Mutations in a helical minibinder against an IF2/IF5 domain protein

The surface covered by this binder consisted of a long helix and a neighbouring region of cysteine-bearing loops and short strands. It belongs to a translation initiation factor IF2/IF5 domain-containing protein from Nitrososphaerota.

Target sequence: MFSEAGCGDLLTGVRLNHGGMELTSREAYEKMLDRALTRVKSSRADRGERTISLTPEIVHEQRQTIITNFKQLADALGREPQHLARFIFKETGRPGTLDGERAILSGRVGDEELGKLLQLYFKEFVKCPVCGGIDTKIVSEKRFRFLVCEICGAKTPIRKI

The starting design, an 86-residue minibinder: GFEEMFRNLQGMAQEFASDPKYRKLFNEHKEGIQSLLRTLIRLIMMLRRARREGASEQEISDLDTEVTLLGALIADAMAAHKAKAQ

Predicted structure:
Amino acid sequence: MFSEAGCGDLLTGVRLNHGGMELTSREAYEKMLDRALTRVKSSRADRGERTISLTPEIVHEQRQTIITNFKQLADALGREPQHLARFIFKETGRPGTLDGERAILSGRVGDEELGKLLQLYFKEFVKCPVCGGIDTKIVSEKRFRFLVCEICGAKTPIRKI
Amino acid sequence: GFEEMFRNLQGMAQEFASDPKYRKLFNEHKEGIQSLLRTLIRLIMMLRRARREGASEQEISDLDTEVTLLGALIADAMAAHKAKAQ
């Protein structure tokens, strides 16, 4: 069982006997960091890295394409349904509306195309380009939009939709 | 709560990244620090999901323990980072 030996020893850059060698404060810090990183390797979060499931449920009716689980997709992405909808409408070039938990597009849009668009949205508006993390948010500053990563703190300009 | 703990640790990392006093040491270990914070927030989100979806008390307890321990390890490392730069 690993226990956090006295905090004072770990925080004060204590001298450690290493077969006649003493660790510097920097070496003690780096050893502490390595210990934490080693524990992360056994973590459920690291082994089961989060994957966003983006499977659209689609109904084709007459001259419309209806994404019945649209709100669930937006929630999985952590984004406003309106923002995801504007992306889809723009990329397909098709008018559409939001209706409760559904998005309705004019015309027929294939399942594969919609799946690819959801993946493109993820890459552009959700995934941090610096660290690859998915814990991000969109921040508006005047006319500009930024993707802000809550893990690494990167602030990356993104296009306005 | 755990979200506040994460925000405090993230704030320390941001301070280290931006302050010339700490920045060199931070940059030398940036990927490691980011990995620790990424894992911590992921564990917190897993715990929140488990509570929301009614997971077993054992699963919730195990996740709570993992978050607590990792948070403490990161806090200790951040404190050591700050002390080394003095």
């Amino acid at each position: 069982m690993f226990s956090e030996a006295g905090c004072g020893d770990l925080l004060t850059g204590v001298r450690l006997n290493h077969g006649g060698m003493e660790l510097t404060s920097r070496e003690a810090y780096e050893k502490m960091l390595d210990r934490a990183l080693t524990r992360v390797k056994s973590s459920r979060a690291d082994r089961g890295e989060r994957t966003i499931s983006l499977t659209p449920e689609i109904v084709h009716e007459q001259r419309q394409t209806i994404i019945t689980n649209f709100k669930q997709l937006a929630d999985a992405l952590g984004r406003e349904p309106q923002h995801l909808a504007r992306f889809i409408f723009k990329e397909t070039g098709r008018p559409g509306t939001l209706d409760g938990e559904r998005a309705i597009l004019s015309g027929r849009v294939g399942d594969e195309e919609l799946g690819k668009l959801l993946q493109l949205y993820f890459k552009e508006f959700v995934k941090c380009p610096v660290c690859g993390g998915i814990d991000t948010k969109i921040v508006s500053e005047k006319r500009f939009r930024f993707l802000v990563c809550e893990i690494c703190g990167a602030k990356t300009p993104i296009r306005k939709i | 709560g755990f979200e506040e703990m994460f925000r405090n640790l993230q704030g320390m990392a941001q301070e280290f990244a931006s302050d010339p006093k700490y920045r060199k040491l931070f940059n030398e270990h940036k990927e490691g620090i980011q990995s620790l914070l990424r894992t911590l927030i992921r564990l917190i989100m897993m715990l929140r999901r488990a509570r929301r979806e009614g997971a077993s008390e054992q699963e919730i307890s195990d996740l709570d323990t993992e978050v607590t321990l990792l948070g403490a390890l990161i806090a200790d490392a951040m404190a050591a980072h700050k002390a080394k730069a003095q």

Nothing was measured experimentally, and all structures and binding effects are computational predictions. Each candidate added one mutation to the incumbent, the best design up to that point, and was compared with it.

L25V, in the binder's second helix, was predicted to bind worse. Neither the starting design nor the candidate had a reliable placement on the target, so contacts could not explain the result. Valine is shorter than leucine and less suited to a helix, and either property may have mattered. The starting design remained the incumbent.

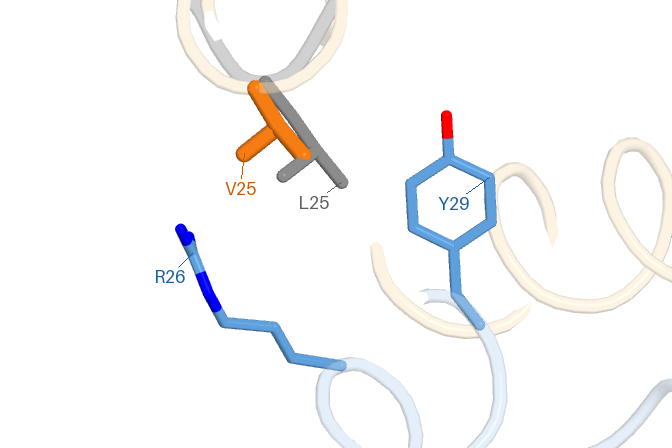
L25V near target Arg26 and Tyr29, with the old binder laid onto the new pose, the old side chain in gray, the new one in orange and target residues in blue. Each close-up shows one of several predicted models, with close polar atoms joined by dashes; the description keeps to bonds found in a majority of the models.

M45K, further along the second helix, was predicted to boost binding. With methionine here the binder had no well-defined position, whereas with lysine it settled onto the target and formed a salt bridge from Lys45 to target Glu150. Both side chains are long and flexible, but only lysine ends in a positive charge, which probably helped locate the helix against this acidic residue. M45K was carried forward.

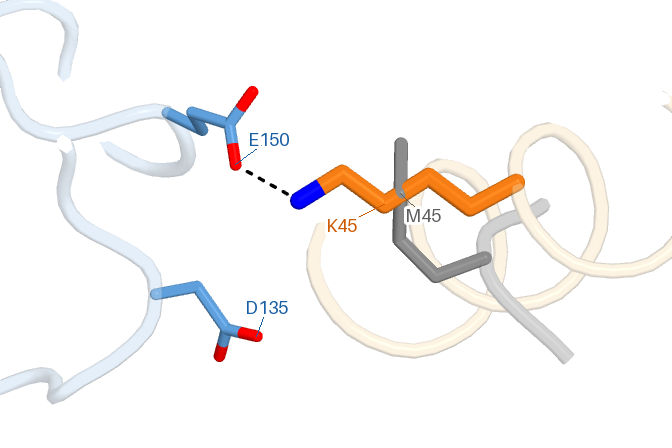
M45K with target Asp135 and Glu150.

Q10Y, in the first helix, was predicted to bind far worse. Binder Gln10 had made a hydrogen bond to the backbone of target Glu150 and rested against target Gly153. With tyrosine, the complex no longer took a dependable shape. A slim amide can approach exposed backbone closely, and a rigid aromatic ring probably could not reproduce that geometry.

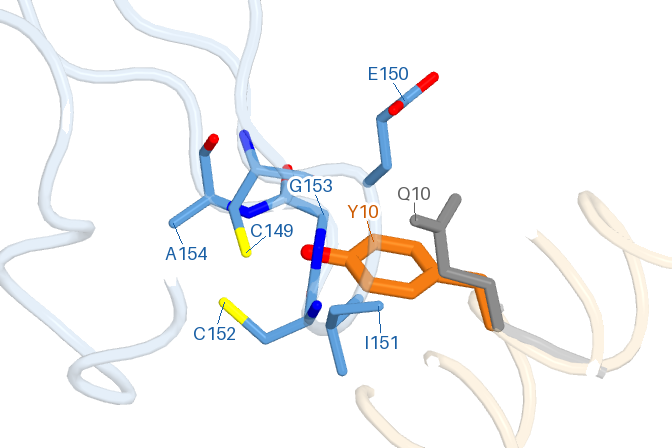
Q10Y, laid onto the earlier design's pose, beside the target segment from Cys149 to Ala154.

At the binder's C-terminal tail, Q86H was predicted to diminish binding. Neither glutamine nor histidine kept a lasting contact with the target. Elsewhere, binder Leu69 lost its packing against target Arg39, and binder Ala77 lost its contact with target Leu33. A looser third helix would fit the outcome, although it was unclear how the terminal residue would cause that.

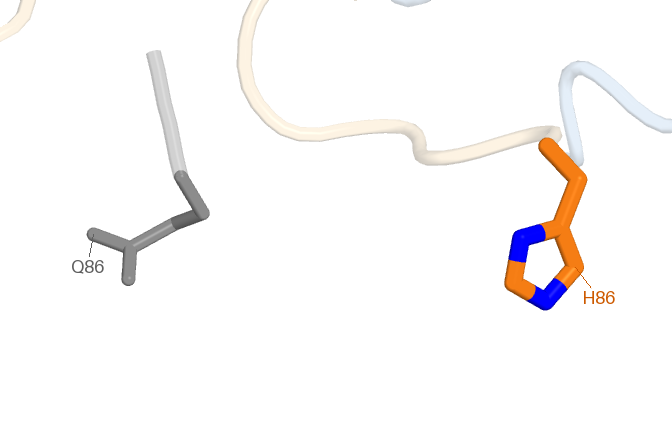
Q86H with the old binder laid onto the new pose and no target residue close enough to draw.

T39N, in the second helix, was predicted to bind about as well as the incumbent. Threonine and asparagine both lay against target Val40, and the candidate gained a hydrogen bond from binder Gln14 to the backbone of target Cys152 without a clear benefit. Either small polar side chain seemed adequate beside the valine. Thr39 was retained.

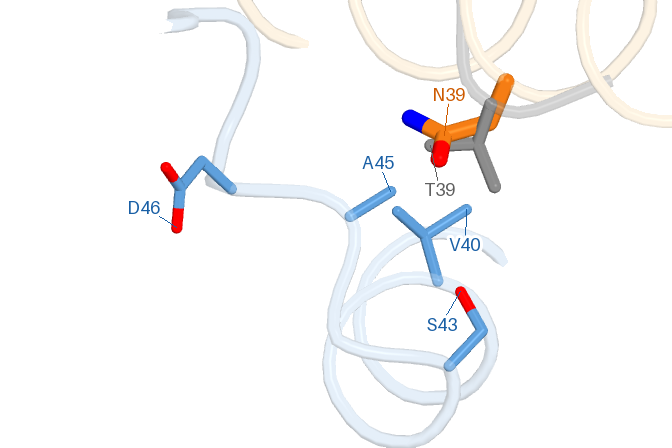
T39N with target Val40, Ser43, Ala45 and Asp46.

F6R, in the first helix, was predicted to diminish binding sharply. Binder Phe6 had packed against target Glu150, and the arginine candidate could not be placed with confidence. A positive charge near a glutamate might look attractive, but the ring may have been covering the glutamate's hydrocarbon stem or supporting the binder's own helices, jobs that arginine would do less well.

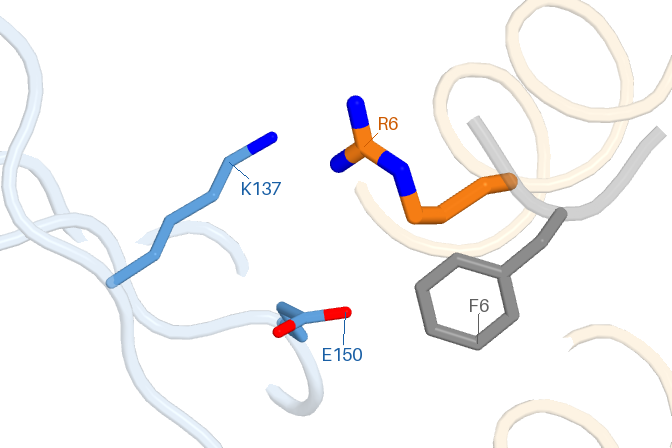
F6R with target Lys137 and Glu150.

K82I, near the end of the third helix, left predicted binding essentially unchanged. Neither side chain engaged the target consistently, which probably explains why exchanging a charge for a hydrophobic group mattered so little. Binder Leu69 again lost its contact with target Arg39, suggesting that this loss alone need not be costly. The mutation was not kept.

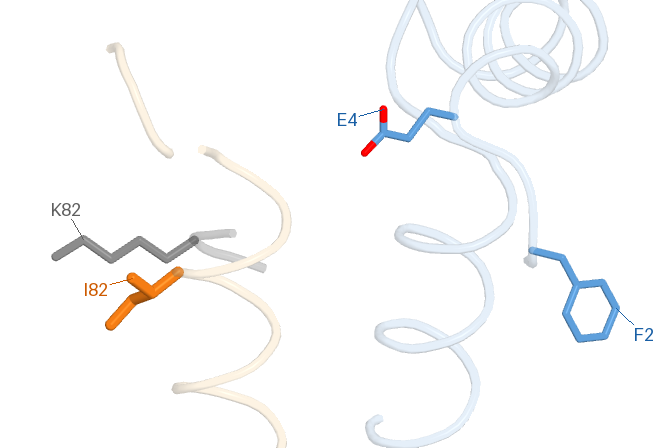
K82I with target Phe2 and Glu4.

K45I was predicted to bind far worse. It removed the salt bridge from the second helix to target Glu150, and the binder lost its defined placement. Methionine and isoleucine, both uncharged and hydrophobic, had now each left the complex unresolved, strengthening the inference that position 45 contributed through its positive charge.

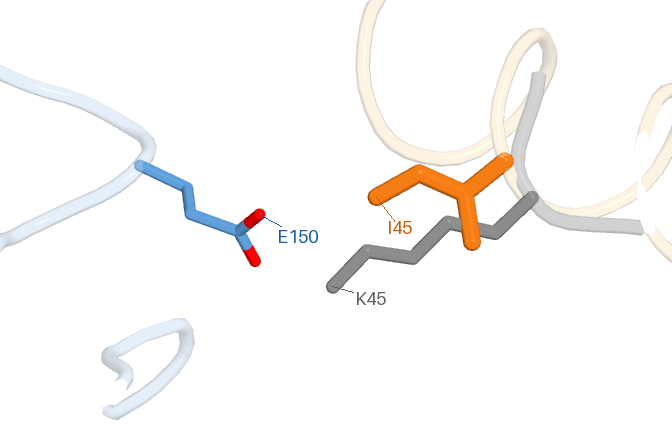
K45I, laid onto the earlier design's pose, with target Glu150.

L37K, also in the second helix, was predicted to diminish binding. Binder Leu37 had only grazed target Ile151, yet no reliable arrangement emerged with lysine. So light a contact hardly explained the loss. Leucine may have helped hold the binder's helices together, or a charge may have been unwelcome beside the nonpolar isoleucine.

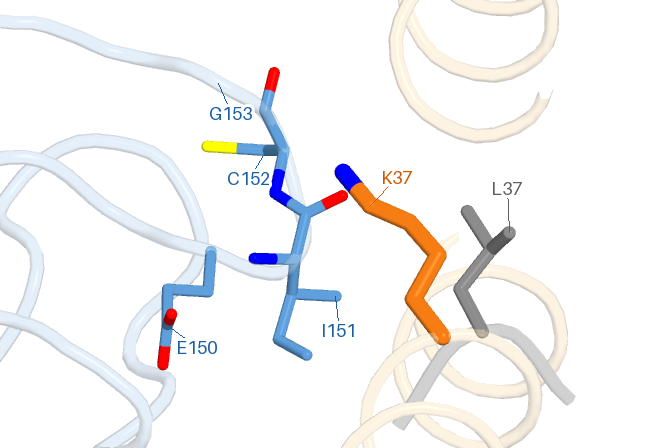
L37K, laid onto the earlier design's pose, with target Glu150, Ile151, Cys152 and Gly153.

The Q10K candidate was predicted to bind worse. The glutamine's hydrogen bond to the target Glu150 backbone and its packing against target Gly153 gave way to an uncertain complex. Lysine is flexible and can donate hydrogen bonds, so ring bulk could not account for both results at this position. Taken with Q10Y, this suggested a preference for glutamine's neutral amide and particular reach.

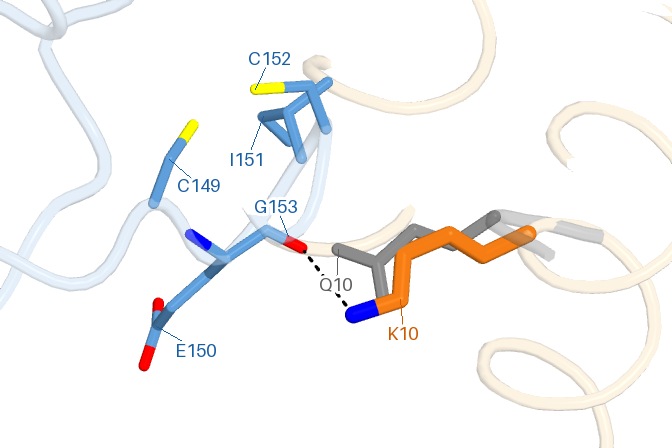
Q10K beside the target segment from Cys149 to Gly153.

I41L, in the second helix, was predicted to bind better. Isoleucine had merely brushed target Ile151, whereas leucine packed against both Ile151 and Glu150. The two side chains have the same composition, but leucine branches further from the backbone, which probably put its bulk within reach of this loop. Binder Ala77 lost its contact with target Leu33, but the candidate still became the incumbent, carrying M45K and I41L.

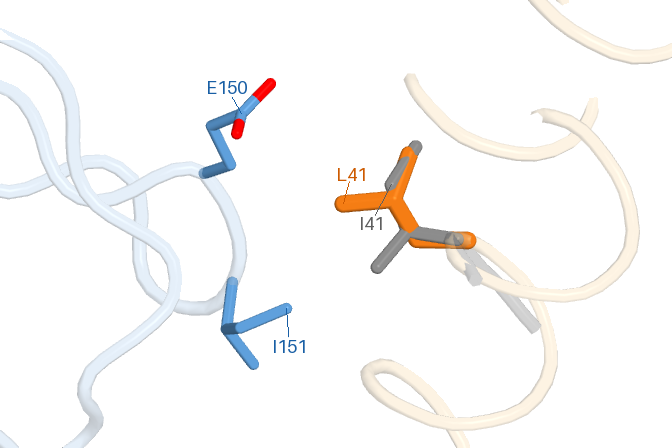
I41L with target Glu150 and Ile151.

E28L, early in the second helix, was predicted to diminish binding greatly. Binder Glu28 had formed a salt bridge with target Arg26. Leucine could not supply that pairing, and the binder adopted a different pose in which Leu28 made only glancing contact with target Asp9. The salt bridge probably helped set the orientation at this end of the interface.

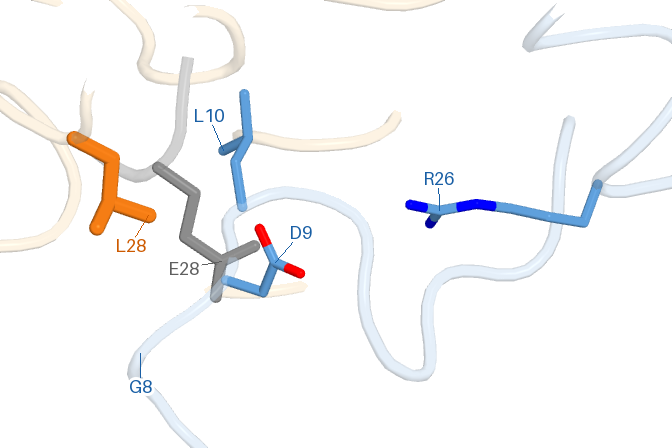
E28L with target Gly8, Asp9, Leu10 and Arg26.

Q34Y, in the middle of the second helix, was predicted to boost binding. Glutamine had contacted target Ile151, while tyrosine spread across target Cys131, Ile151 and Cys152. Binder Gln10 also gained packing against target Ile151 and Cys152. A broad ring plausibly covered this largely nonpolar patch better than a narrow amide did. Q34Y joined M45K and I41L in the incumbent.

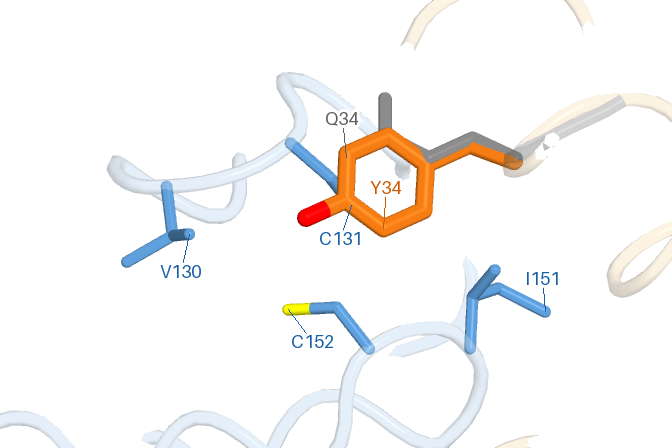
Q34Y with target Val130, Cys131, Ile151 and Cys152.

A77W, in the third helix, was predicted to bind far worse. In the incumbent, binder Ala77 sat against target Met32 and Leu33. Tryptophan instead met target Leu10, and the binder shifted. Binder Leu25 left target Tyr29, while binder Glu28 lost both its salt bridge to target Arg26 and its potentially repulsive approach to target Glu30. New contacts from binder Gln10, Leu36 and Thr39 to target Gly153, Cys7 and Leu37, respectively, did not compensate. The large ring probably could not fit where alanine had let the helices lie close together.

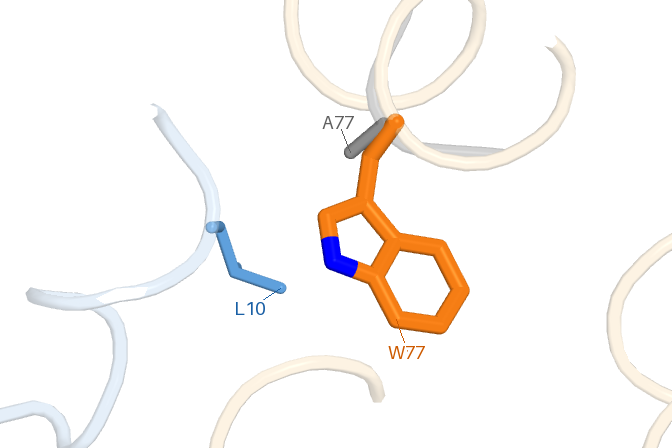
A77W with target Leu10, the old binder laid onto the new pose.

Y34F was predicted to diminish binding. Phenylalanine touched the same target residues as tyrosine, namely Cys131, Ile151 and Cys152, so the contacts did not explain the difference. The mutation removed only the hydroxyl, which may have suited a ring edge exposed to water. Tyr34 stayed in the binder.

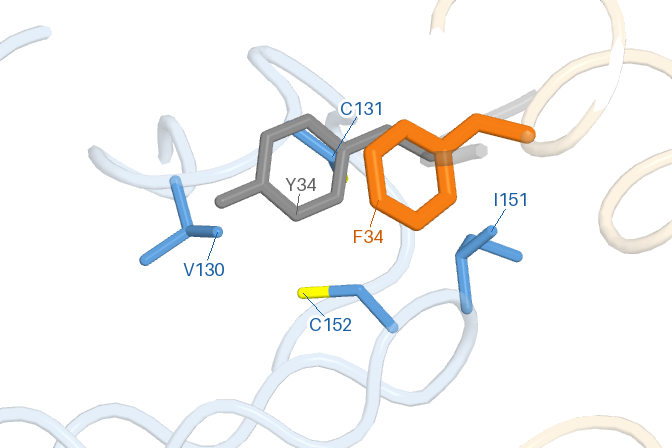
Y34F with target Val130, Cys131, Ile151 and Cys152.

The best design overall combined Q34Y, I41L and M45K. It had a confidently modelled interface and was predicted to bind far better than the starting design.

Final sequence: GFEEMFRNLQGMAQEFASDPKYRKLFNEHKEGIYSLLRTLLRLIKMLRRARREGASEQEISDLDTEVTLLGALIADAMAAHKAKAQ

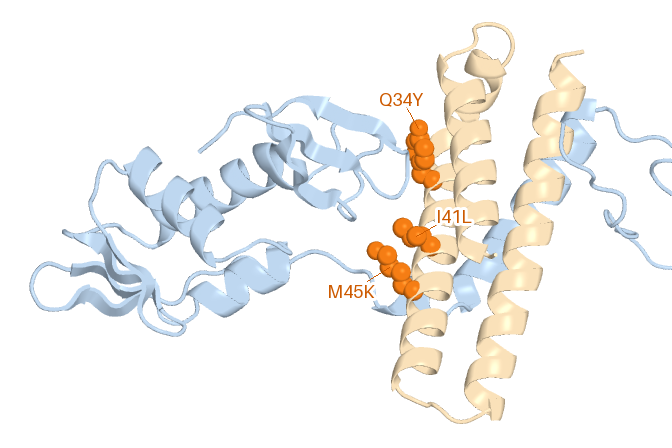
The whole final complex, with the target in pale blue, the binder in pale orange and the side chains that differ from the start as orange spheres.

The predictions favored a binder that held both the target's Glu150 to Cys152 loop and its long helix. At the loop, they favored a positive charge at binder position 45, leucine at 41, tyrosine over glutamine or phenylalanine at 34, and glutamine at 10 to hydrogen bond with the backbone. At the helix, they favored an acidic residue at binder position 28 facing target Arg26 and a small one at 77 against target Met32 and Leu33. In the final model, binder Leu36, Leu70 and Leu73 also covered the nonpolar stretch around target Ala36 and Val40, binder Arg42 paired with target Glu49 and Asp135, and binder Glu66 paired with target Arg39, although no mutation tested those positions.

The predictions disfavored positive charges in place of binder Phe6 or Leu37, hydrophobic replacements for the salt bridges at 28 and 45, tyrosine or lysine at 10, and a bulky ring at 77. Valine in place of binder Leu25, which lay against target Tyr29, and histidine at the C-terminus also diminished predicted binding, while positions 39 and 82 each tolerated the one substitution tried.